Interviewer: An arginine stands out on the target's largely nonpolar helical face. The target is a tail fiber assembly protein from Pseudomonadota: MPDDFDGEPGKARYDGSQWVPYADLGAAKANNQATRDTLLVVAALRIAPLQDASDLGTATDADVATLKAWKQYRVAVSRVDLSSTDIMWPIPPA

The binder is a nanobody, numbered sequentially along its chain, and starts as: DVQLQESGGGLVQAGGSLRLSCAASGSISSFLMVGWWRQAPGKEREFVARIFDSTPKELADSVKGRFTISIDSAENTLALQMNRLKPEDTAVYYCFAFRRNAYWGQGTQVTVSS

Predicted structure:
């Protein structure tokens, strides 16, 4: 809730769950950078043990498929254009 | 879908403590990652602390030894205990949660006066 927002007409918009300041594009950019960085960390943590299993020759067929899916996800996240205000984040593998 | 609400911010003197809380509209422990980020005026939002998939907690180097992140299962909240606060800790602090989508709270202001 923007408790101290004292906006003029047209200074706020509804994002589907809360009112946000319309002129808050800098905060949106900061969110996007932090989100991408976090999703890259998630992908790295999921990939690491699968990559180890592959490198050691003990990966199952399921491991190989999951590894590929997470690598595809990580690449897609890395290529997201952070300058957009309407980013459609890639959906992570199950 | 998921709503996050921070509380516990305020004005505190250097050396003091604050405890931030983040309430979620679902079980906080169901998320793959939960954490805290902060943003000072004119600066990029920076990582503070996170809990990932029940693995060891991670904190930014600038807050290690002073801040502690935890999940309070009884209250269903993510907490950030902030001790030995410095003026450099002044920022808006944001709760973050991830399951399939990323969710951000509105932020809570922490101001550390000298």

How do they meet?

Designer: That arginine, the target's Arg46, forms a salt bridge with the binder's Asp53. The binder's Met33, Phe52, Phe96 and Phe98 together cover the target's Thr38, Leu39, Val42, Leu45 and Pro92. Every structure and binding effect here is predicted by computation, not measured.

Interviewer: What does the first trial, L32M+N101L, do?

Designer: It scores above the start and becomes the parent, the design that subsequent trials build on. In CDR1, Leu32 only grazes the target's Val42 and Arg46, whereas the longer Met32 rests against Arg46 and Trp70. In CDR3, Leu101 brushes the target's Ile91, where asparagine had no lasting contact. Either substitution could be responsible.

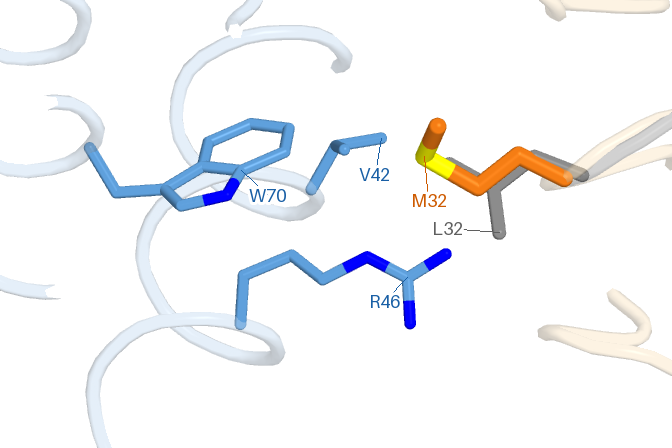
L32M beside the target's Val42, Arg46 and Trp70, with the old side chain gray, the new one orange and target residues blue. Only one of the repeated predictions is pictured each time, with dashes for its possible hydrogen bonds; only those that persist from model to model count as bonds in the text.

Interviewer: And F98L+A102P, both in CDR3?

Designer: The pair ranks level with the parent and is dropped. Leu98 keeps the target's Leu39 and Val42 but loses Pro92. Pro102 settles against the target's Leu25, Thr35 and Leu39, where alanine just skims Thr35. A loss and a gain may be cancelling.

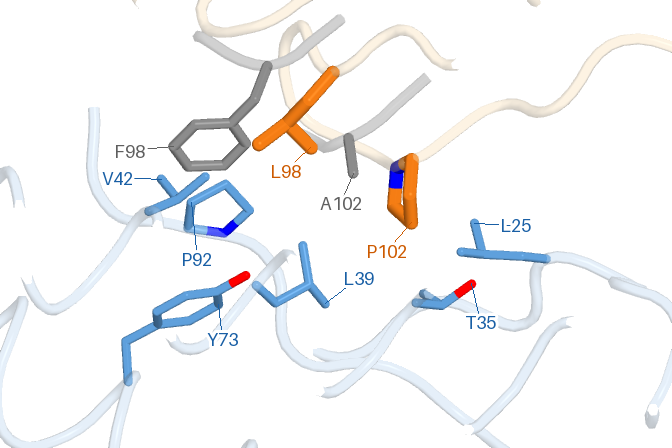
F98L+A102P with the target's Thr35, Leu39, Val42 and Pro92.

Interviewer: What about F52H in CDR2?

Designer: It comes out behind in the prediction. Phe52 spans the target's Val42, Leu45 and Arg46, while histidine retains only Leu45. A smaller, polar ring probably covers this nonpolar patch less well.

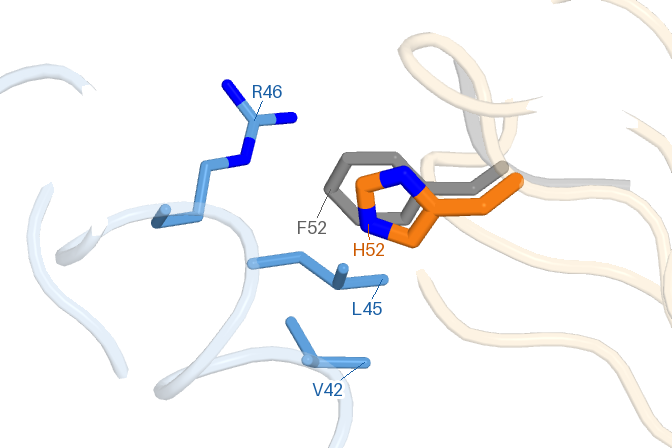
F52H with the target's Val42, Leu45 and Arg46.

Interviewer: How does S54D+R100N fare?

Designer: It scores about the same, so the parent stays. Position 54 in CDR2 has no stable contact with either side chain. In CDR3, Asn100 skims the target's Ile91 and Pro92 as arginine does, and Pro90 too. Both positions seem peripheral.

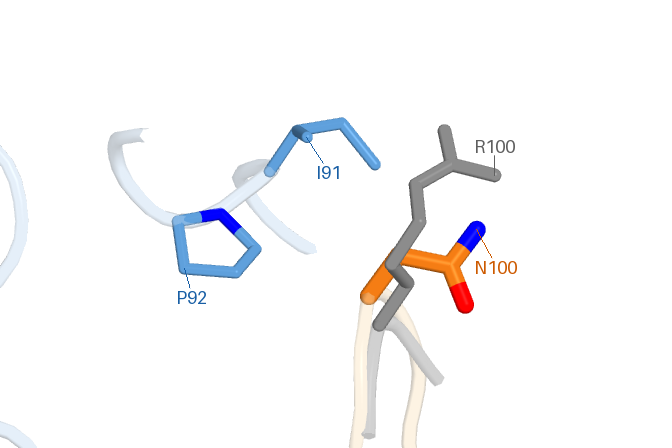
R100N near the target's Ile91 and Pro92.

Interviewer: What happens with F98N?

Designer: It ranks far lower. Phe98 lies against the target's Leu39, Val42 and Pro92, but the variant cannot be placed reliably, so its contacts are unknown. A small polar amide presumably suits that hydrophobic surface poorly.

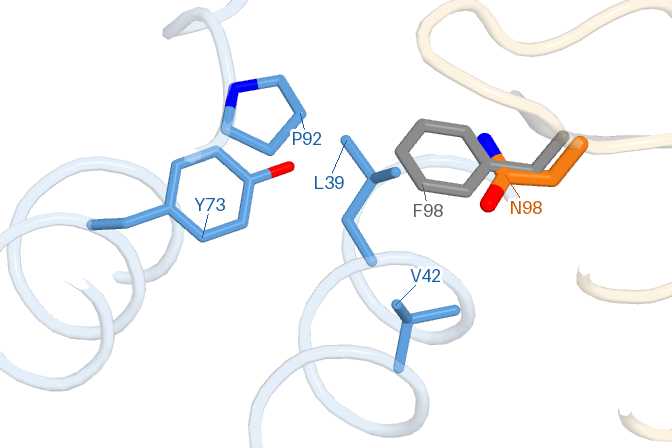
F98N with the target's Leu39, Val42, Tyr73 and Pro92.

Interviewer: And R50K+F52W in CDR2?

Designer: This is expected to hurt. In the parent, Arg50 grazes the target's Val41 and Phe52 covers its patch. The variant's placement is too uncertain to read. Tryptophan might be too bulky, but lysine could also be responsible.

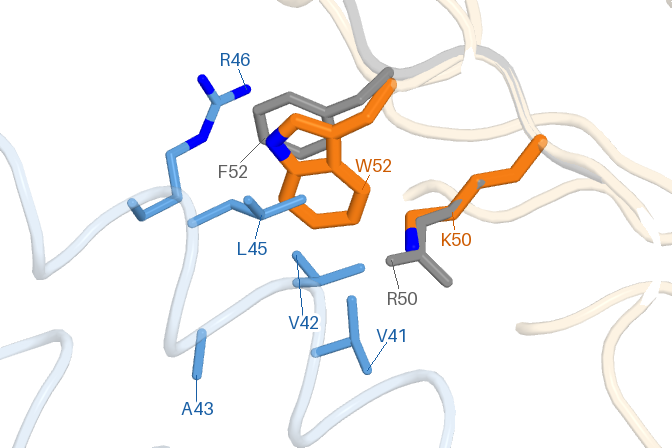
R50K+F52W laid onto the parent's pose, near the target's Val41, Val42, Leu45 and Arg46.

Interviewer: What does D53N do?

Designer: It scores below the parent. Asparagine has nearly aspartate's shape but no charge, and the salt bridge to the target's Arg46 disappears. The binder's Met32 also loses Trp70, and Phe52 loses Arg46, so the charge pair may steady neighbouring contacts.

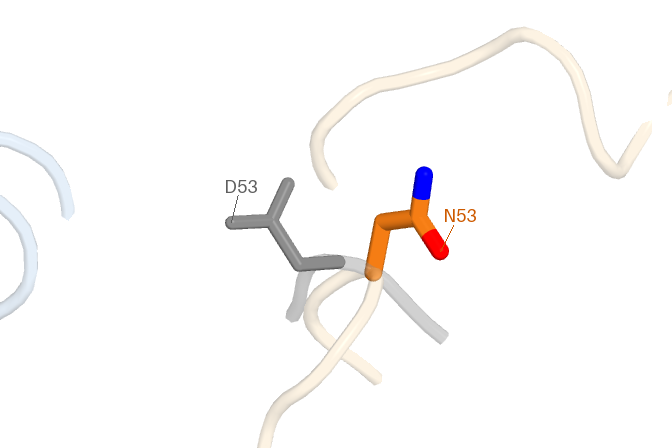
D53N with the old binder laid onto the new pose and no target residue near enough to draw.

Interviewer: How about F96H in CDR3?

Designer: The prediction is essentially unchanged, and the parent stays. Histidine sits against the target's Thr38 as phenylalanine does and adds a hydrogen bond to it. The binder's Met33 and Phe52 both lose Val42, however, which may offset that gain.

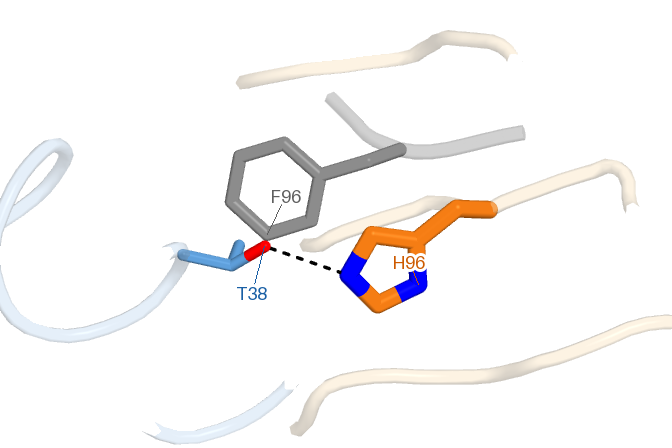
F96H beside the target's Thr38.

Interviewer: And D53Q?

Designer: Glutamine ranks lower. It is longer than aspartate but neutral, and holds no contact in place of the bridge to the target's Arg46. With both amides falling behind, negative charge appears to be what counts.

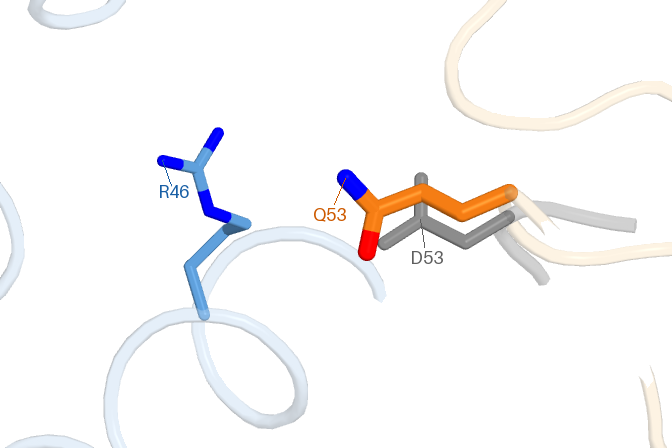
D53Q beside the target's Arg46.

Interviewer: What comes of F52I+R99L?

Designer: The pair comes out behind in the prediction. Ile52 keeps the target's Leu45 but gives up Val42 and Arg46. In CDR3, Leu99 loses arginine's light touch on the target's Pro92. Position 52 is the likelier cause, though this trial cannot separate them.

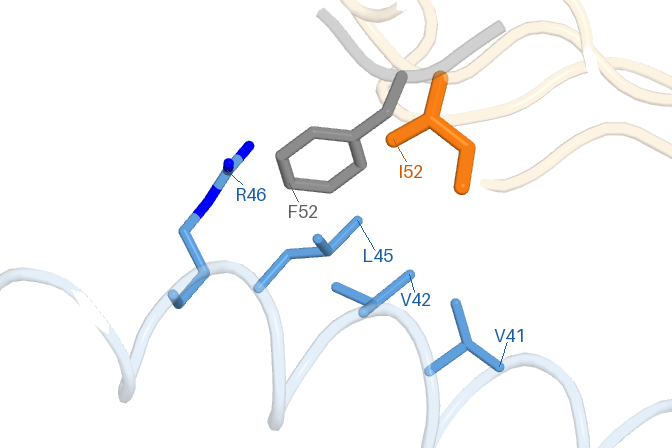
F52I with the target's Val41, Val42, Leu45 and Arg46.

Interviewer: And R99K?

Designer: It scores on a par with the parent and is not kept. Lysine preserves both the positive charge and the faint contact with the target's Pro92.

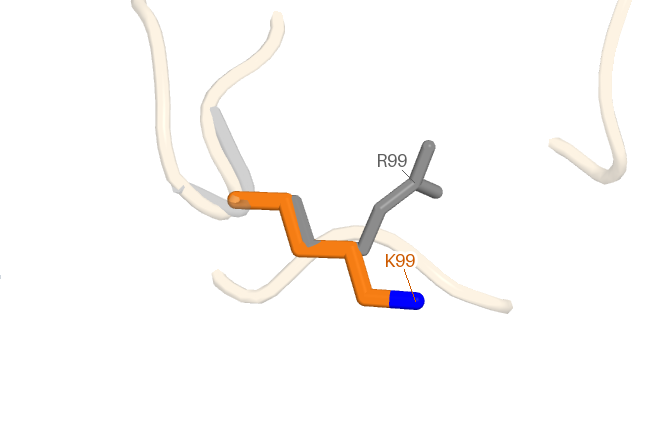
R99K, with no target residue near enough to draw.

Interviewer: Where does R50G+F52V land?

Designer: It scores below the parent. Gly50 no longer touches the target's Val41, and Val52 reaches only Leu45. Nearby, the binder's Met32 loses Arg46 and Phe98 loses Val42. New contacts elsewhere, including the binder's Glu58 on Leu45, apparently do not compensate for shrinking both side chains.

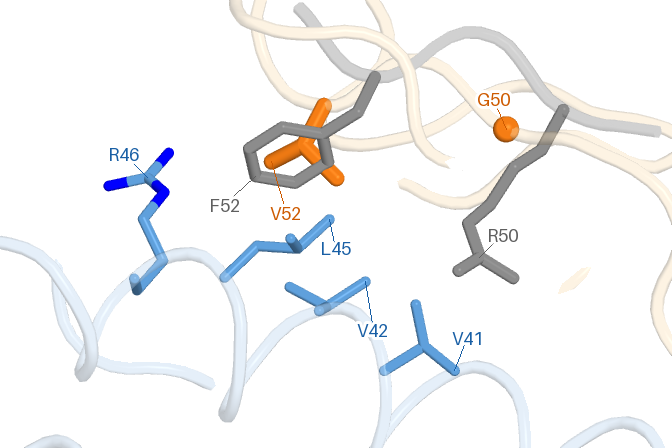
R50G+F52V with the target's Val41, Val42, Leu45 and Arg46.

Interviewer: What about F96Y?

Designer: It is expected to hurt. Tyrosine still lies against the target's Thr38, while the binder's Phe52 loses Arg46. Since histidine is tolerated, polarity alone is an unlikely cause; the hydroxyl's added length may disturb the fit.

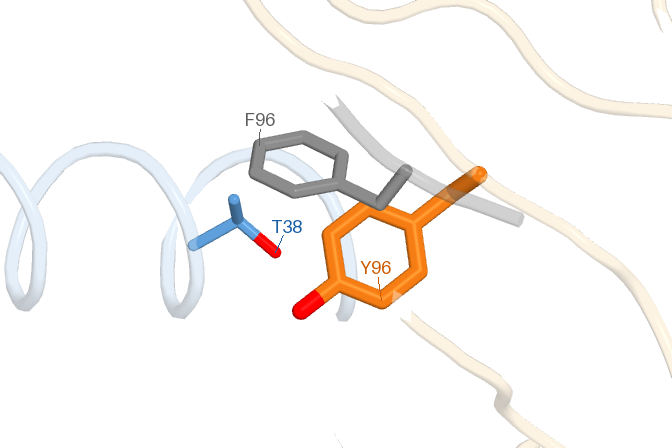
F96Y beside the target's Thr38.

Interviewer: And R50K by itself?

Designer: It ranks lower. Lysine keeps the charge and the slight contact with the target's Val41, and also grazes Leu45, so the contacts do not explain the drop. It does mean that tryptophan cannot be assigned the earlier loss with R50K+F52W.

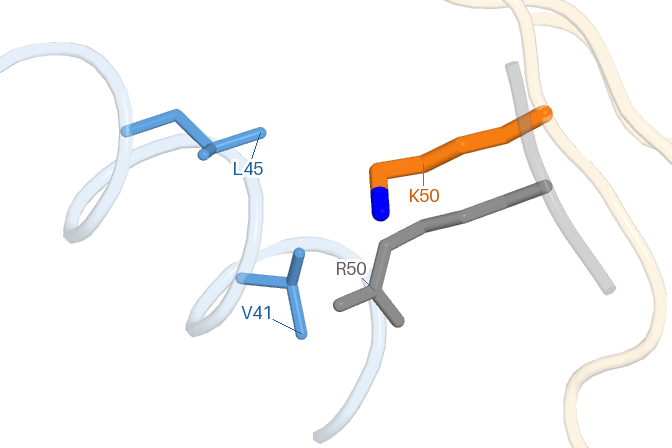
R50K near the target's Val41 and Leu45.

Interviewer: What does M33L do in CDR1?

Designer: It comes out ahead in the prediction and becomes the parent. Met33 by now contacts only the target's Val42, whereas Leu33 covers Thr38 too, and the binder's Met32 also settles onto Val42. Branched leucine probably fits this turn of helix more snugly.

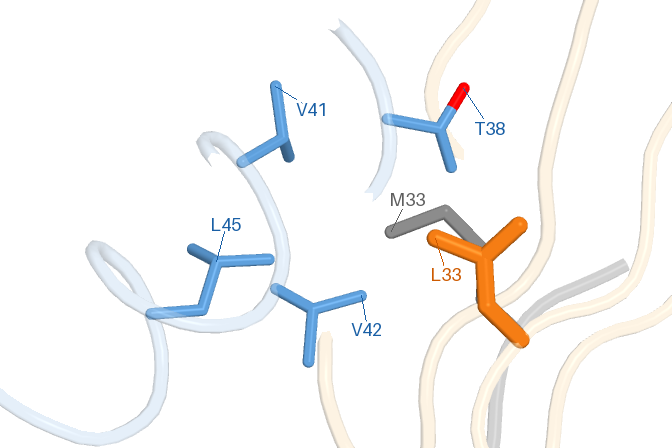
M33L with the target's Thr38, Val41, Val42 and Leu45.

Interviewer: And A102P alone?

Designer: It scores above the parent and is carried forward. Alanine only skims the target's Thr35, while proline rests on Thr35 and Trp89, and the binder's Leu101 closes onto Ile91. Proline adds nonpolar surface and may stiffen CDR3. This hints that F98L masked a benefit earlier, although the parent differed then.

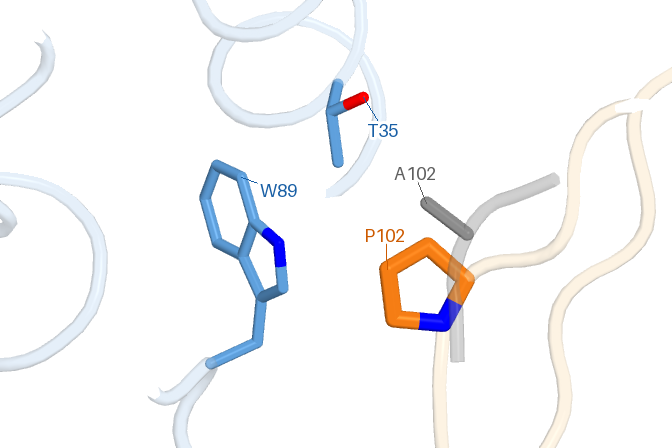
A102P with the target's Thr35 and Trp89.

Interviewer: How does K57I fare?

Designer: It ranks about level and is left out. Neither side chain at this CDR2 position holds a target contact, so the added hydrophobic surface seems to have nothing to cover.

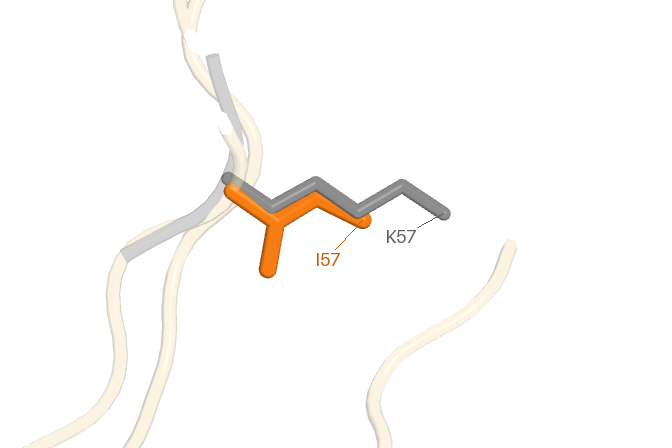
K57I, with no target residue near enough to draw.

Interviewer: What about S54K+P56L in CDR2?

Designer: The pair is expected to help, and both enter the parent. Leu56 reaches the target's Leu45, which proline does not, while Lys54, like serine, makes no lasting contact. The leucine pairing is the more plausible cause, but neither substitution is tested alone.

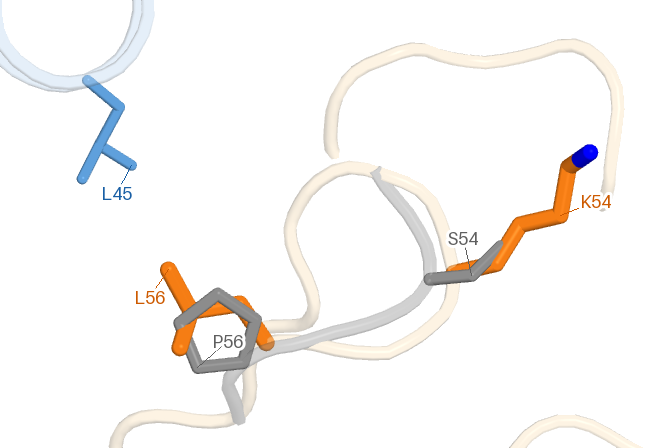
S54K+P56L near the target's Leu45, with the old binder laid onto the new pose.

Interviewer: And F52L+F96W?

Designer: It scores far below the parent, and the binder sits differently. Leu52 meets the target's Thr38 and Val42, leaving Leu45 and Arg46, while Trp96 loses phenylalanine's hold on Thr38. Lost coverage at 52, excess bulk at 96, or both could explain it.

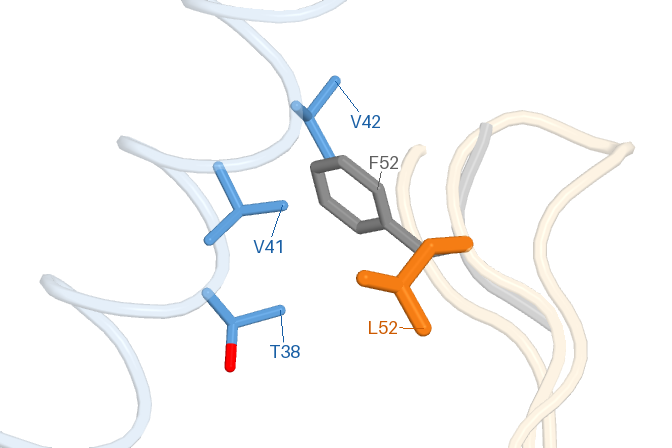
F52L near the target's Thr38, Val41 and Val42, with the old binder laid onto the new pose.

Interviewer: Which design is best overall?

Designer: The one carrying L32M+M33L+S54K+P56L+N101L+A102P. It ranks far higher than the start, and its interface is predicted with moderate confidence. Its sequence is: DVQLQESGGGLVQAGGSLRLSCAASGSISSFMLVGWWRQAPGKEREFVARIFDKTLKELADSVKGRFTISIDSAENTLALQMNRLKPEDTAVYYCFAFRRLPYWGQGTQVTVSS

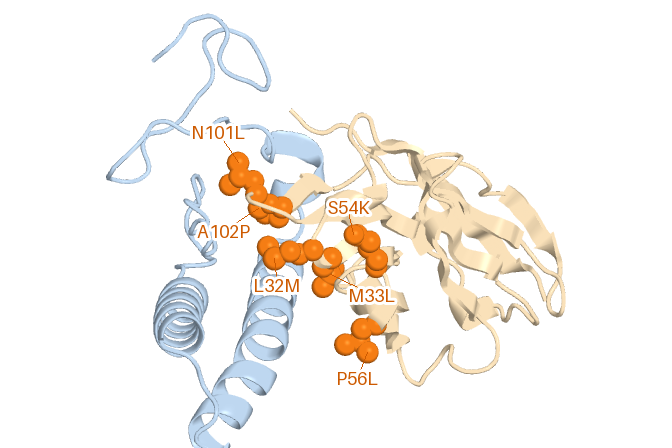
The whole final complex, with the target pale blue, the binder pale orange and side chains that differ from the start as orange spheres.

Interviewer: So what does this target want from a binder?

Designer: The predictions favor nonpolar coverage of its helix, with a negative charge from the binder's Asp53 facing Arg46. They favor Phe52 across the target's Val42, Leu45 and Arg46, Phe98 over Leu39, Val42 and Pro92, and Leu33 on Thr38 and Val42. Position 96 accepts phenylalanine or histidine against Thr38.

Around that core, they favor Pro102 against the target's Thr35 and Trp89. Met32 on Trp70, Leu56 on Leu45 and Leu101 on Ile91 also look useful, though each arrives in a pair. The binder's positions 54, 57, 99 and 100 seem to contribute little directly.

The predictions argue against neutral amides at 53, asparagine at 98 and larger rings at 96. They also favor keeping Arg50 and Phe52, since every variant that replaces either ranks lower.